# Minibinder variants against a RES domain-containing protein

The target was a RES domain-containing protein from Burkholderiaceae.

Target sequence: MVPDRVTRAYRFGPPGALIAPDGAMPFWWLYLAFDPDTTVWEARFCQNDLTRPGTFYIDQGAERDGLIATLRFPRPLRLWNLNSDASSKLGIADMLSSPDHEWCQWFGVRLHDAIGLCANASRPDGIVYPSRRHRGRAAIILSSAALESMRAEVRQEHMRFVDHDAYGRLAGDPLLVLPPLASDVPPR

Starting binder: VIIEDPSTEEFFEAFFDEVEALGLEDPDDIDEFLFEFLARNPEMGQFTVDDSPDGDGLELFFLLLRDPDDPDVLRLRPFDGDDDDVVVEF

In silico complex, binder last:
Amino acid sequence: MVPDRVTRAYRFGPPGALIAPDGAMPFWWLYLAFDPDTTVWEARFCQNDLTRPGTFYIDQGAERDGLIATLRFPRPLRLWNLNSDASSKLGIADMLSSPDHEWCQWFGVRLHDAIGLCANASRPDGIVYPSRRHRGRAAIILSSAALESMRAEVRQEHMRFVDHDAYGRLAGDPLLVLPPLASDVPPR
Amino acid sequence: VIIEDPSTEEFFEAFFDEVEALGLEDPDDIDEFLFEFLARNPEMGQFTVDDSPDGDGLELFFLLLRDPDDPDVLRLRPFDGDDDDVVVEF
Repeated sequence: MVPDRVTRAYRFGPPGALIAPDGAMPFWWLYLAFDPDTTVWEARFCQNDLTRPGTFYIDQGAERDGLIATLRFPRPLRLWNLNSDASSKLGIADMLSSPDHEWCQWFGVRLHDAIGLCANASRPDGIVYPSRRHRGRAAIILSSAALESMRAEVRQEHMRFVDHDAYGRLAGDPLLVLPPLASDVPPR
Repeated sequence: VIIEDPSTEEFFEAFFDEVEALGLEDPDDIDEFLFEFLARNPEMGQFTVDDSPDGDGLELFFLLLRDPDDPDVLRLRPFDGDDDDVVVEF
């Protein structure tokens, strides 16, 4: 089953200024990847060890409780592609990768508005953007409107992270280390 | 899915041609024109993703965490968010 509600805005918004006092949002995005490895990096089931450059660790909570979910869509998705050399030349790729989400949230409003101006027959389902945590890979934002149009037909399965091939690839990596002590990790 | 997308190159080539023809030089004006150009040319900038060589449909991925106190509760693990989880009803 796909998410019924998202209770918090993320990188592509909506910005806090558009969220109602009761928490209602005019739109939201579902964040997806084309492959499980990209999800693991993007959602921090693993991350670089800032205390030991060149190494990484697996989140202990993810090992215990983590699941990799697969969504199966009933039809092809139509996506605007912002993961290209041209996006880099416009400086969009750098801004999309910024740790400051304010720009990205308003960019997401503009994307939402542009999608809404499209005729139904030509309306995209979402956008492809460059993954900031898994270099050379792409991530997807699926519009809440597209998800709602397909909700009854989308199928979801999940598997424990530790039982997935993606975990096996990380566990066998010679750059894997034990998680650092929390007191040793620099503030984010 | 590996997506080679020549339509993306064609889209941006057309976009930059119009930027030049309109004489747009201010980055803010160019960014605003991008959204107008996307909306006017929705099919030019789109590509279709179909990862279904045997007809099973497109598969995409995301992460969940099982609630440690209630194994029937699943929480969405967001991309690029802070460390707080989002509670999702299934």

All structures and effects described here were predicted by a structural model, and although plausible, none was verified by experiment.

## The strands and nearby loops

The first mutant, L64M, changed a leucine in the binder's third strand that lay against target Leu67 and Ala69. Predicted affinity held steady, so the starting design remained the current lead. Methionine kept the backbone hydrogen bond to Leu67 and also reached target His158, apparently to little effect.

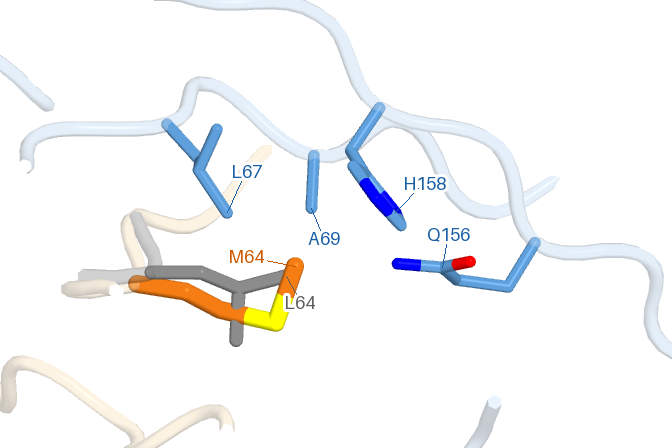
L64M beside target Leu67, Ala69 and His158, with the old side chain gray, the new one orange and target residues blue. These views use one predicted model apiece and draw its polar contacts as dashes; a bond that most other predictions lack is treated as absent in the text.

In D5L+F61A, loop residue Asp5 had lacked a steady partner, while third-strand Phe61 had covered target Phe34, Asp35, Pro36 and Thr70. The pair was computed to be neutral and was set aside. Leu5 found target Phe34 and Asn83, and Ala61 retained Pro36 and its backbone bond to target Ala33. Either gains offset losses or the ring mattered little.

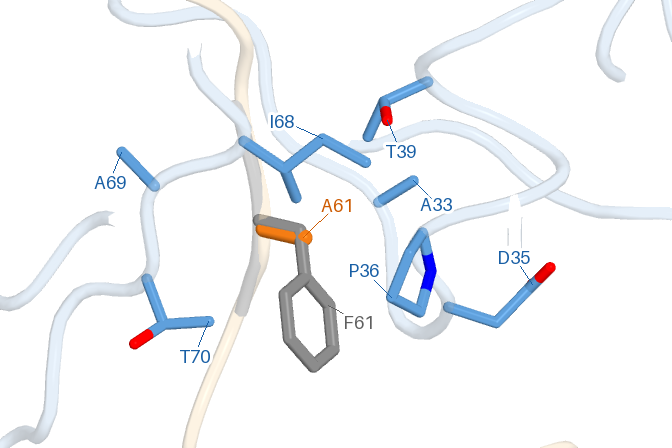
F61A near target Ala33, Asp35, Pro36 and Thr70.

Q46S+D84P replaced a second-strand glutamine spanning target Arg78, Leu79, Trp80, Ser122 and Pro124, and a tail aspartate paired with target Arg8. Expected affinity was about the same, and neither change was kept. Serine hydrogen-bonded to Arg78, while proline gave up the salt bridge. New bridges from the tail to target Arg5 and Arg44 may have compensated.

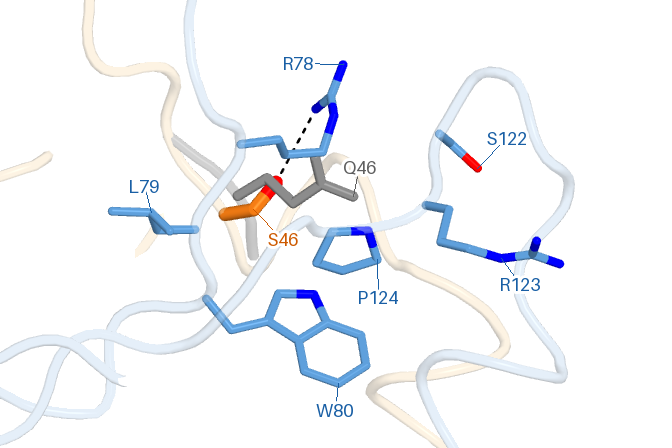
Q46S with target Arg78, Trp80 and Ser122.

E59Q neutralized a third-strand glutamate that formed a salt bridge with target Arg72. The change was computed to make no real difference, and the current lead stood. Glutamine still rested on target Thr70 and Arg72, suggesting that the charge was dispensable.

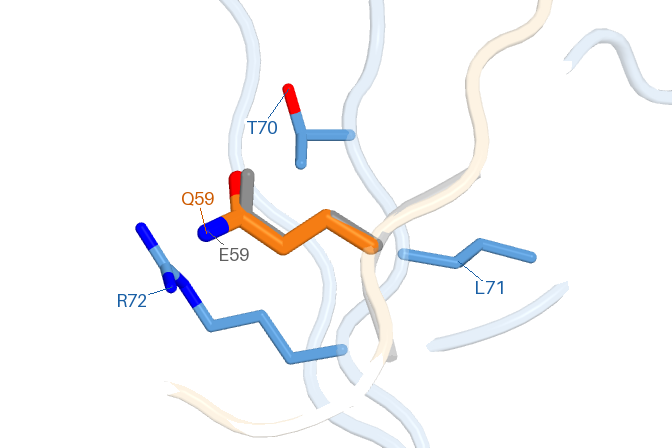
E59Q alongside target Thr70 and Arg72.

F47V+L65V shortened two strand residues: Phe47 had touched target Leu79, Asn81 and Val128, and Leu65 had touched target Phe45 and Asp65. This mutant was computed to be favorable and became the current lead. Val47 kept the Asn81 contact and its backbone bond to Leu79, and Val65 kept its partners. Valine's preference for strands may have helped, though neither change was tested alone.

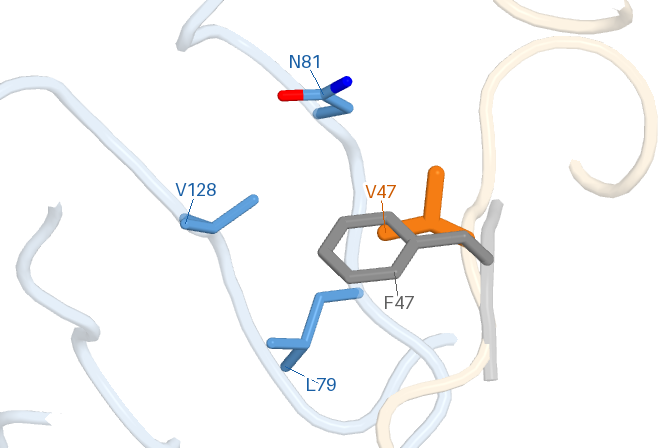
F47V next to target Leu79, Asn81 and Val128.

Next came L58V+F62Y in the third strand, where Leu58 met target Phe73 and Leu77, and Phe62 sat among target Leu32, Ala69, Leu71 and Gln156. With no shift in affinity expected, the pair was dropped. Valine preserved its contacts, and tyrosine added target Pro3 and a hydrogen bond to Gln156. That bond perhaps only repaid the cost of taking the hydroxyl out of water.

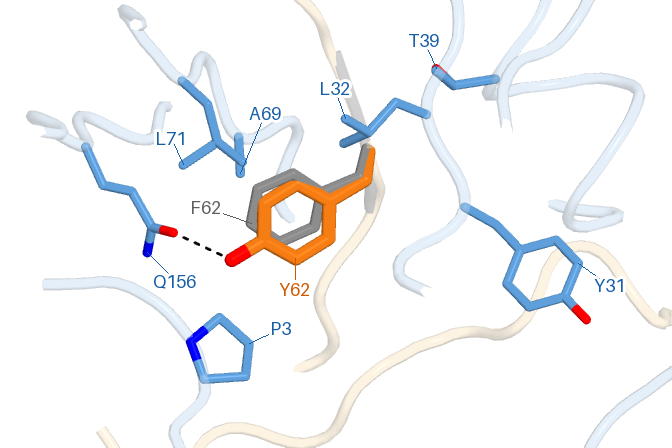
F62Y among target Pro3, Leu32, Leu71 and Gln156.

## The helices, second strand and tail

D31L altered a second-helix aspartate that only grazed target Trp103. It was expected to enhance affinity and joined the current lead. Leucine settled against target Ile92, Trp103 and Phe107, a nonpolar patch that probably suited a hydrocarbon side chain better than a carboxylate.

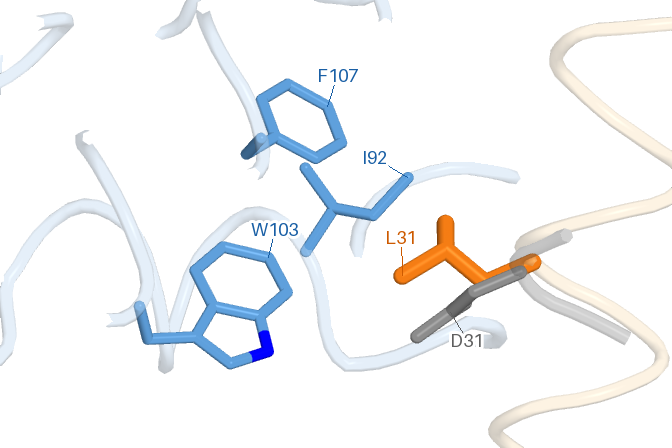
D31L facing target Ile92, Trp103 and Phe107.

F12L+R77V changed a first-helix ring lying on target Ala86 and a loop arginine that touched target Phe45 and hydrogen-bonded to the backbone of Ala43 and Arg44. The computed effect was neutral, leaving the current lead in place. Leu12 added target Lys89 and Leu90, while Val77 lost the hydrogen bonds but lay against Ala43 and Phe45. Nonpolar contact may have balanced the polar loss.

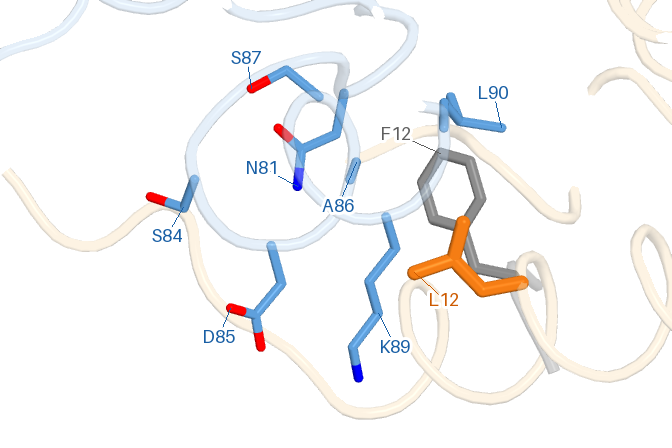
F12L near target Ala86, Lys89 and Leu90.

In D50S+E89R, second-strand Asp50 had rested on target Pro76, and Glu89 in the tail had made no lasting contact. The combination was computed to be favorable, and both changes were carried forward. Ser50 still touched Pro76 and Arg89 found no steady partner, so the contacts did not explain the gain. Reducing the very acidic binder's net charge was one possible cause.

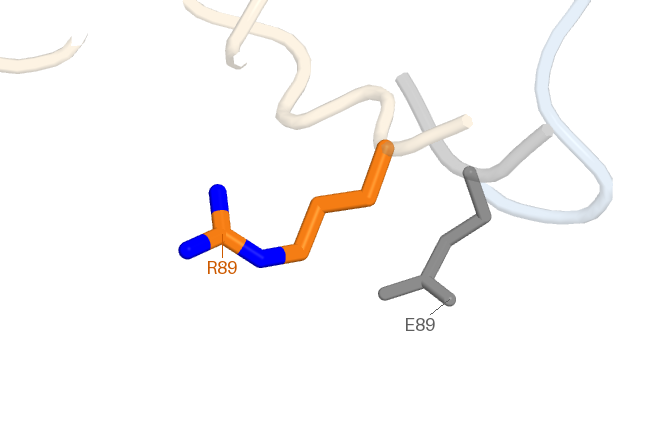
E89R, with the old binder laid onto the new pose and no target residue close enough to draw.

T8N+V47Q involved two neighbors of target Asn81: first-helix Thr8 hydrogen-bonded to it, and Val47 leaned against it. This mutant was expected to reduce affinity and was discarded. Asn8 merely brushed target Asn81 and Ser84, while Gln47 kept the strand pairing and touched Leu79 and Asn81. The lost threonine bond, a weaker strand preference at position 47, or both could have been responsible.

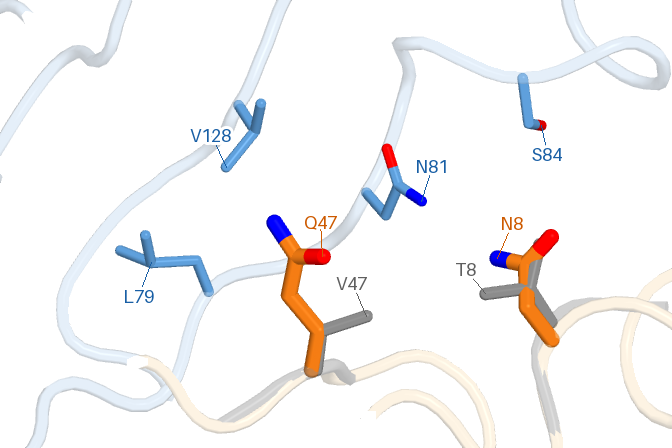
T8N+V47Q around target Leu79, Asn81 and Ser84.

E32D+R77W shortened a second-helix glutamate paired with target Arg110 and replaced the arginine bonded to the backbone of target Ala43 and Arg44. Computed to be unfavorable, it was not kept. Asp32 preserved the salt bridge, and Trp77 kept the Ala43 bond but lost the one to Arg44. Because the Val77 mutant had tolerated losing both, tryptophan's bulk or aspartate's poor fit to helices seemed a likelier cause.

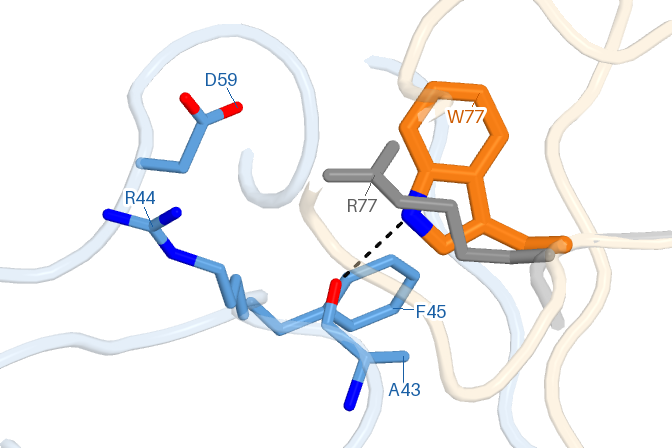
R77W beside target Ala43, Arg44 and Phe45.

T8V+V87P exchanged the threonine bonded to target Asn81 and a tail valine that skimmed target Pro3 and Thr7. The pair was expected to reduce affinity sharply and was rejected. Val8 touched Asn81 without a hydrogen bond, and Pro87 lay by target Tyr57 instead. The missing hydroxyl and a tail redirected by proline were both plausible costs.

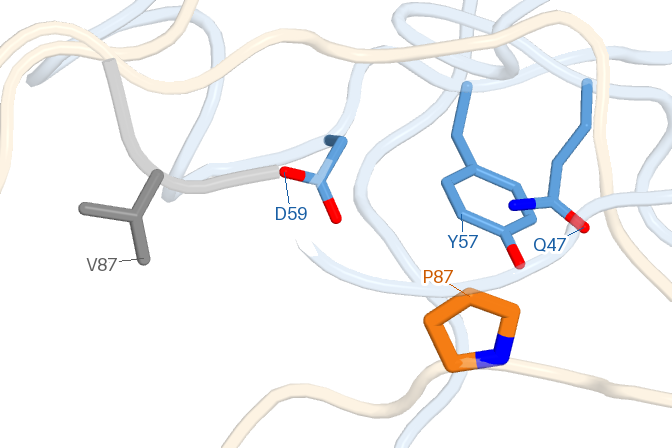
V87P near target Gln47, Tyr57 and Asp59, with the old binder laid onto the new pose.

## The chain ends and hydrophobic patches

I3L+F90I changed both ends of the binder, where Ile3 lightly touched target Phe34 and Phe90 lay on target Met1. The result was computed to be unfavorable, so the current lead stayed. Leu3 reached target Val128 and made a backbone hydrogen bond to Asn81, but Ile90 had no stable contact. Losing the ring's contact with methionine may have outweighed those additions.

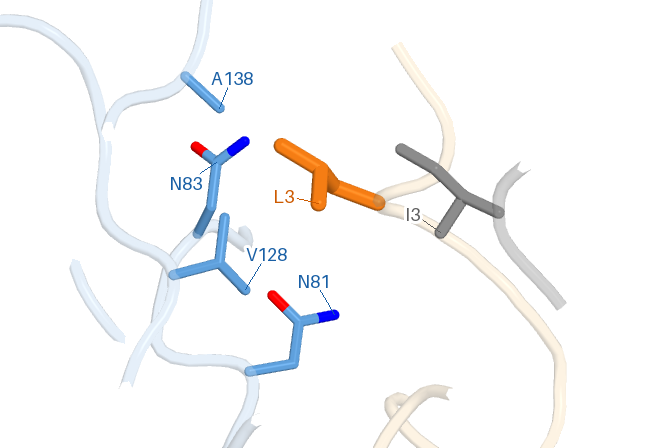
I3L near target Asn81 and Val128, with the old binder superposed on the new pose.

In L63I+V87H, third-strand Leu63 had nestled among target Thr39, Ala43, Phe45 and Ile68, while Val87 had scarcely reached target Pro3 and Thr7. Affinity was expected to stay much the same, and the mutant was passed over. Isoleucine kept the same partners, suggesting that either isomer fitted. His87 hydrogen-bonded to target Asp59 without evident net benefit.

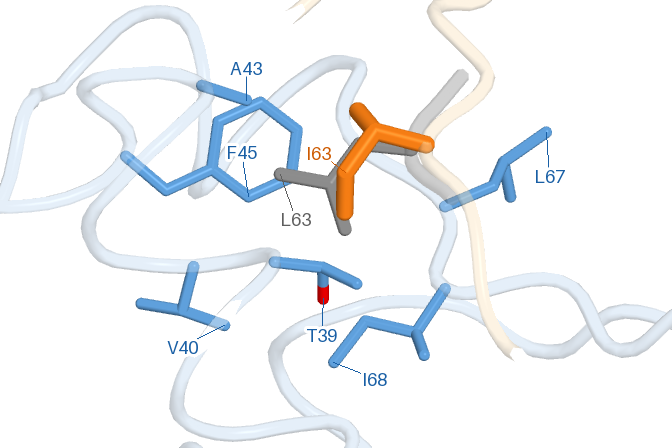
L63I among target Thr39, Ala43, Phe45 and Ile68.

F35V+V47Y replaced the second-helix ring set against target Trp106, Phe107, Arg110 and Leu111, along with the valine beside target Asn81. It was computed to be strongly unfavorable and was not adopted. Val35 no longer reached Trp106, and binder Ala39 lost target Leu117, while Tyr47 gained target Val128. An underfilled helix contact, the return of a ring at position 47, or both probably contributed.

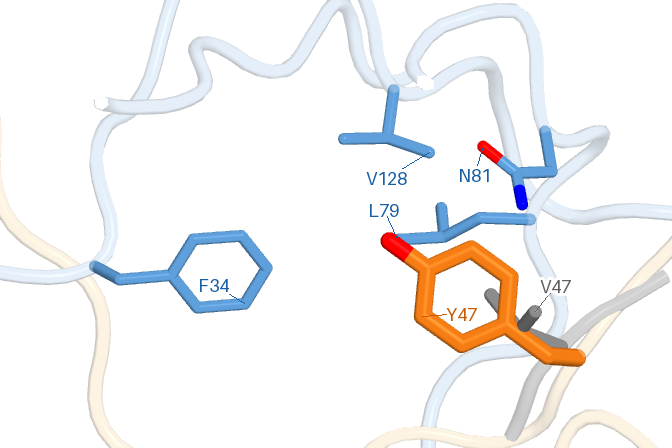
V47Y with target Leu79, Asn81 and Val128.

## The whole interface

The best design carried D31L+F47V+D50S+L65V+E89R and was computed to be far more favorable than the start.

Final binder: VIIEDPSTEEFFEAFFDEVEALGLEDPDDILEFLFEFLARNPEMGQVTVSDSPDGDGLELFFLLVRDPDDPDVLRLRPFDGDDDDVVVRF

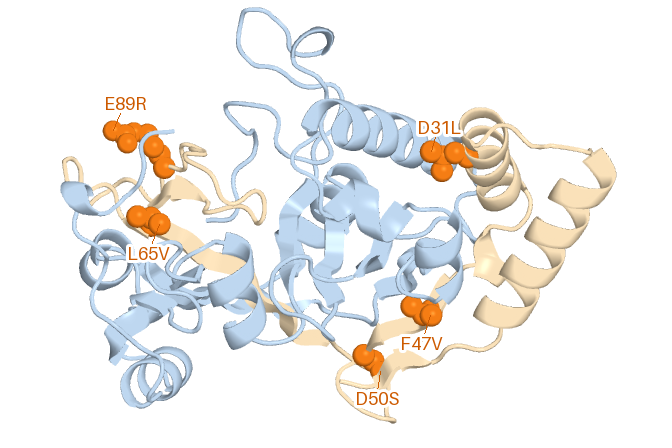
The final complex, with the target pale blue, the binder pale orange and side chains that differ from the start as orange spheres.

The predictions favored a binder that paired its backbone with the target's strands through positions 47, 49 and the stretch from 58 to 66. Hydrophobic binder residues Leu60, Phe62, Leu63 and Phe79 covered the adjoining surface, although positions 60 and 79 were never varied. Valines at 47 and 65 were favored together. The clearest preference, from a single change, was for nonpolar leucine over aspartate at 31, facing target Ile92 and Trp103. Replacing the acids at binder positions 50 and 89 was also favored as a pair, for uncertain reasons.

On evidence from paired changes only, the predictions favored keeping a hydrogen-bonding threonine at binder position 8 and aromatic rings at 35 and 90. They argued against glutamine or tyrosine at 47, proline at 87, and aspartate at 32 combined with tryptophan at 77. Mutants that added hydrogen bonds at 62 or 87 brought no predicted gain, so the better prospect lay in covering the target's nonpolar helical surface while preserving the strand pairing.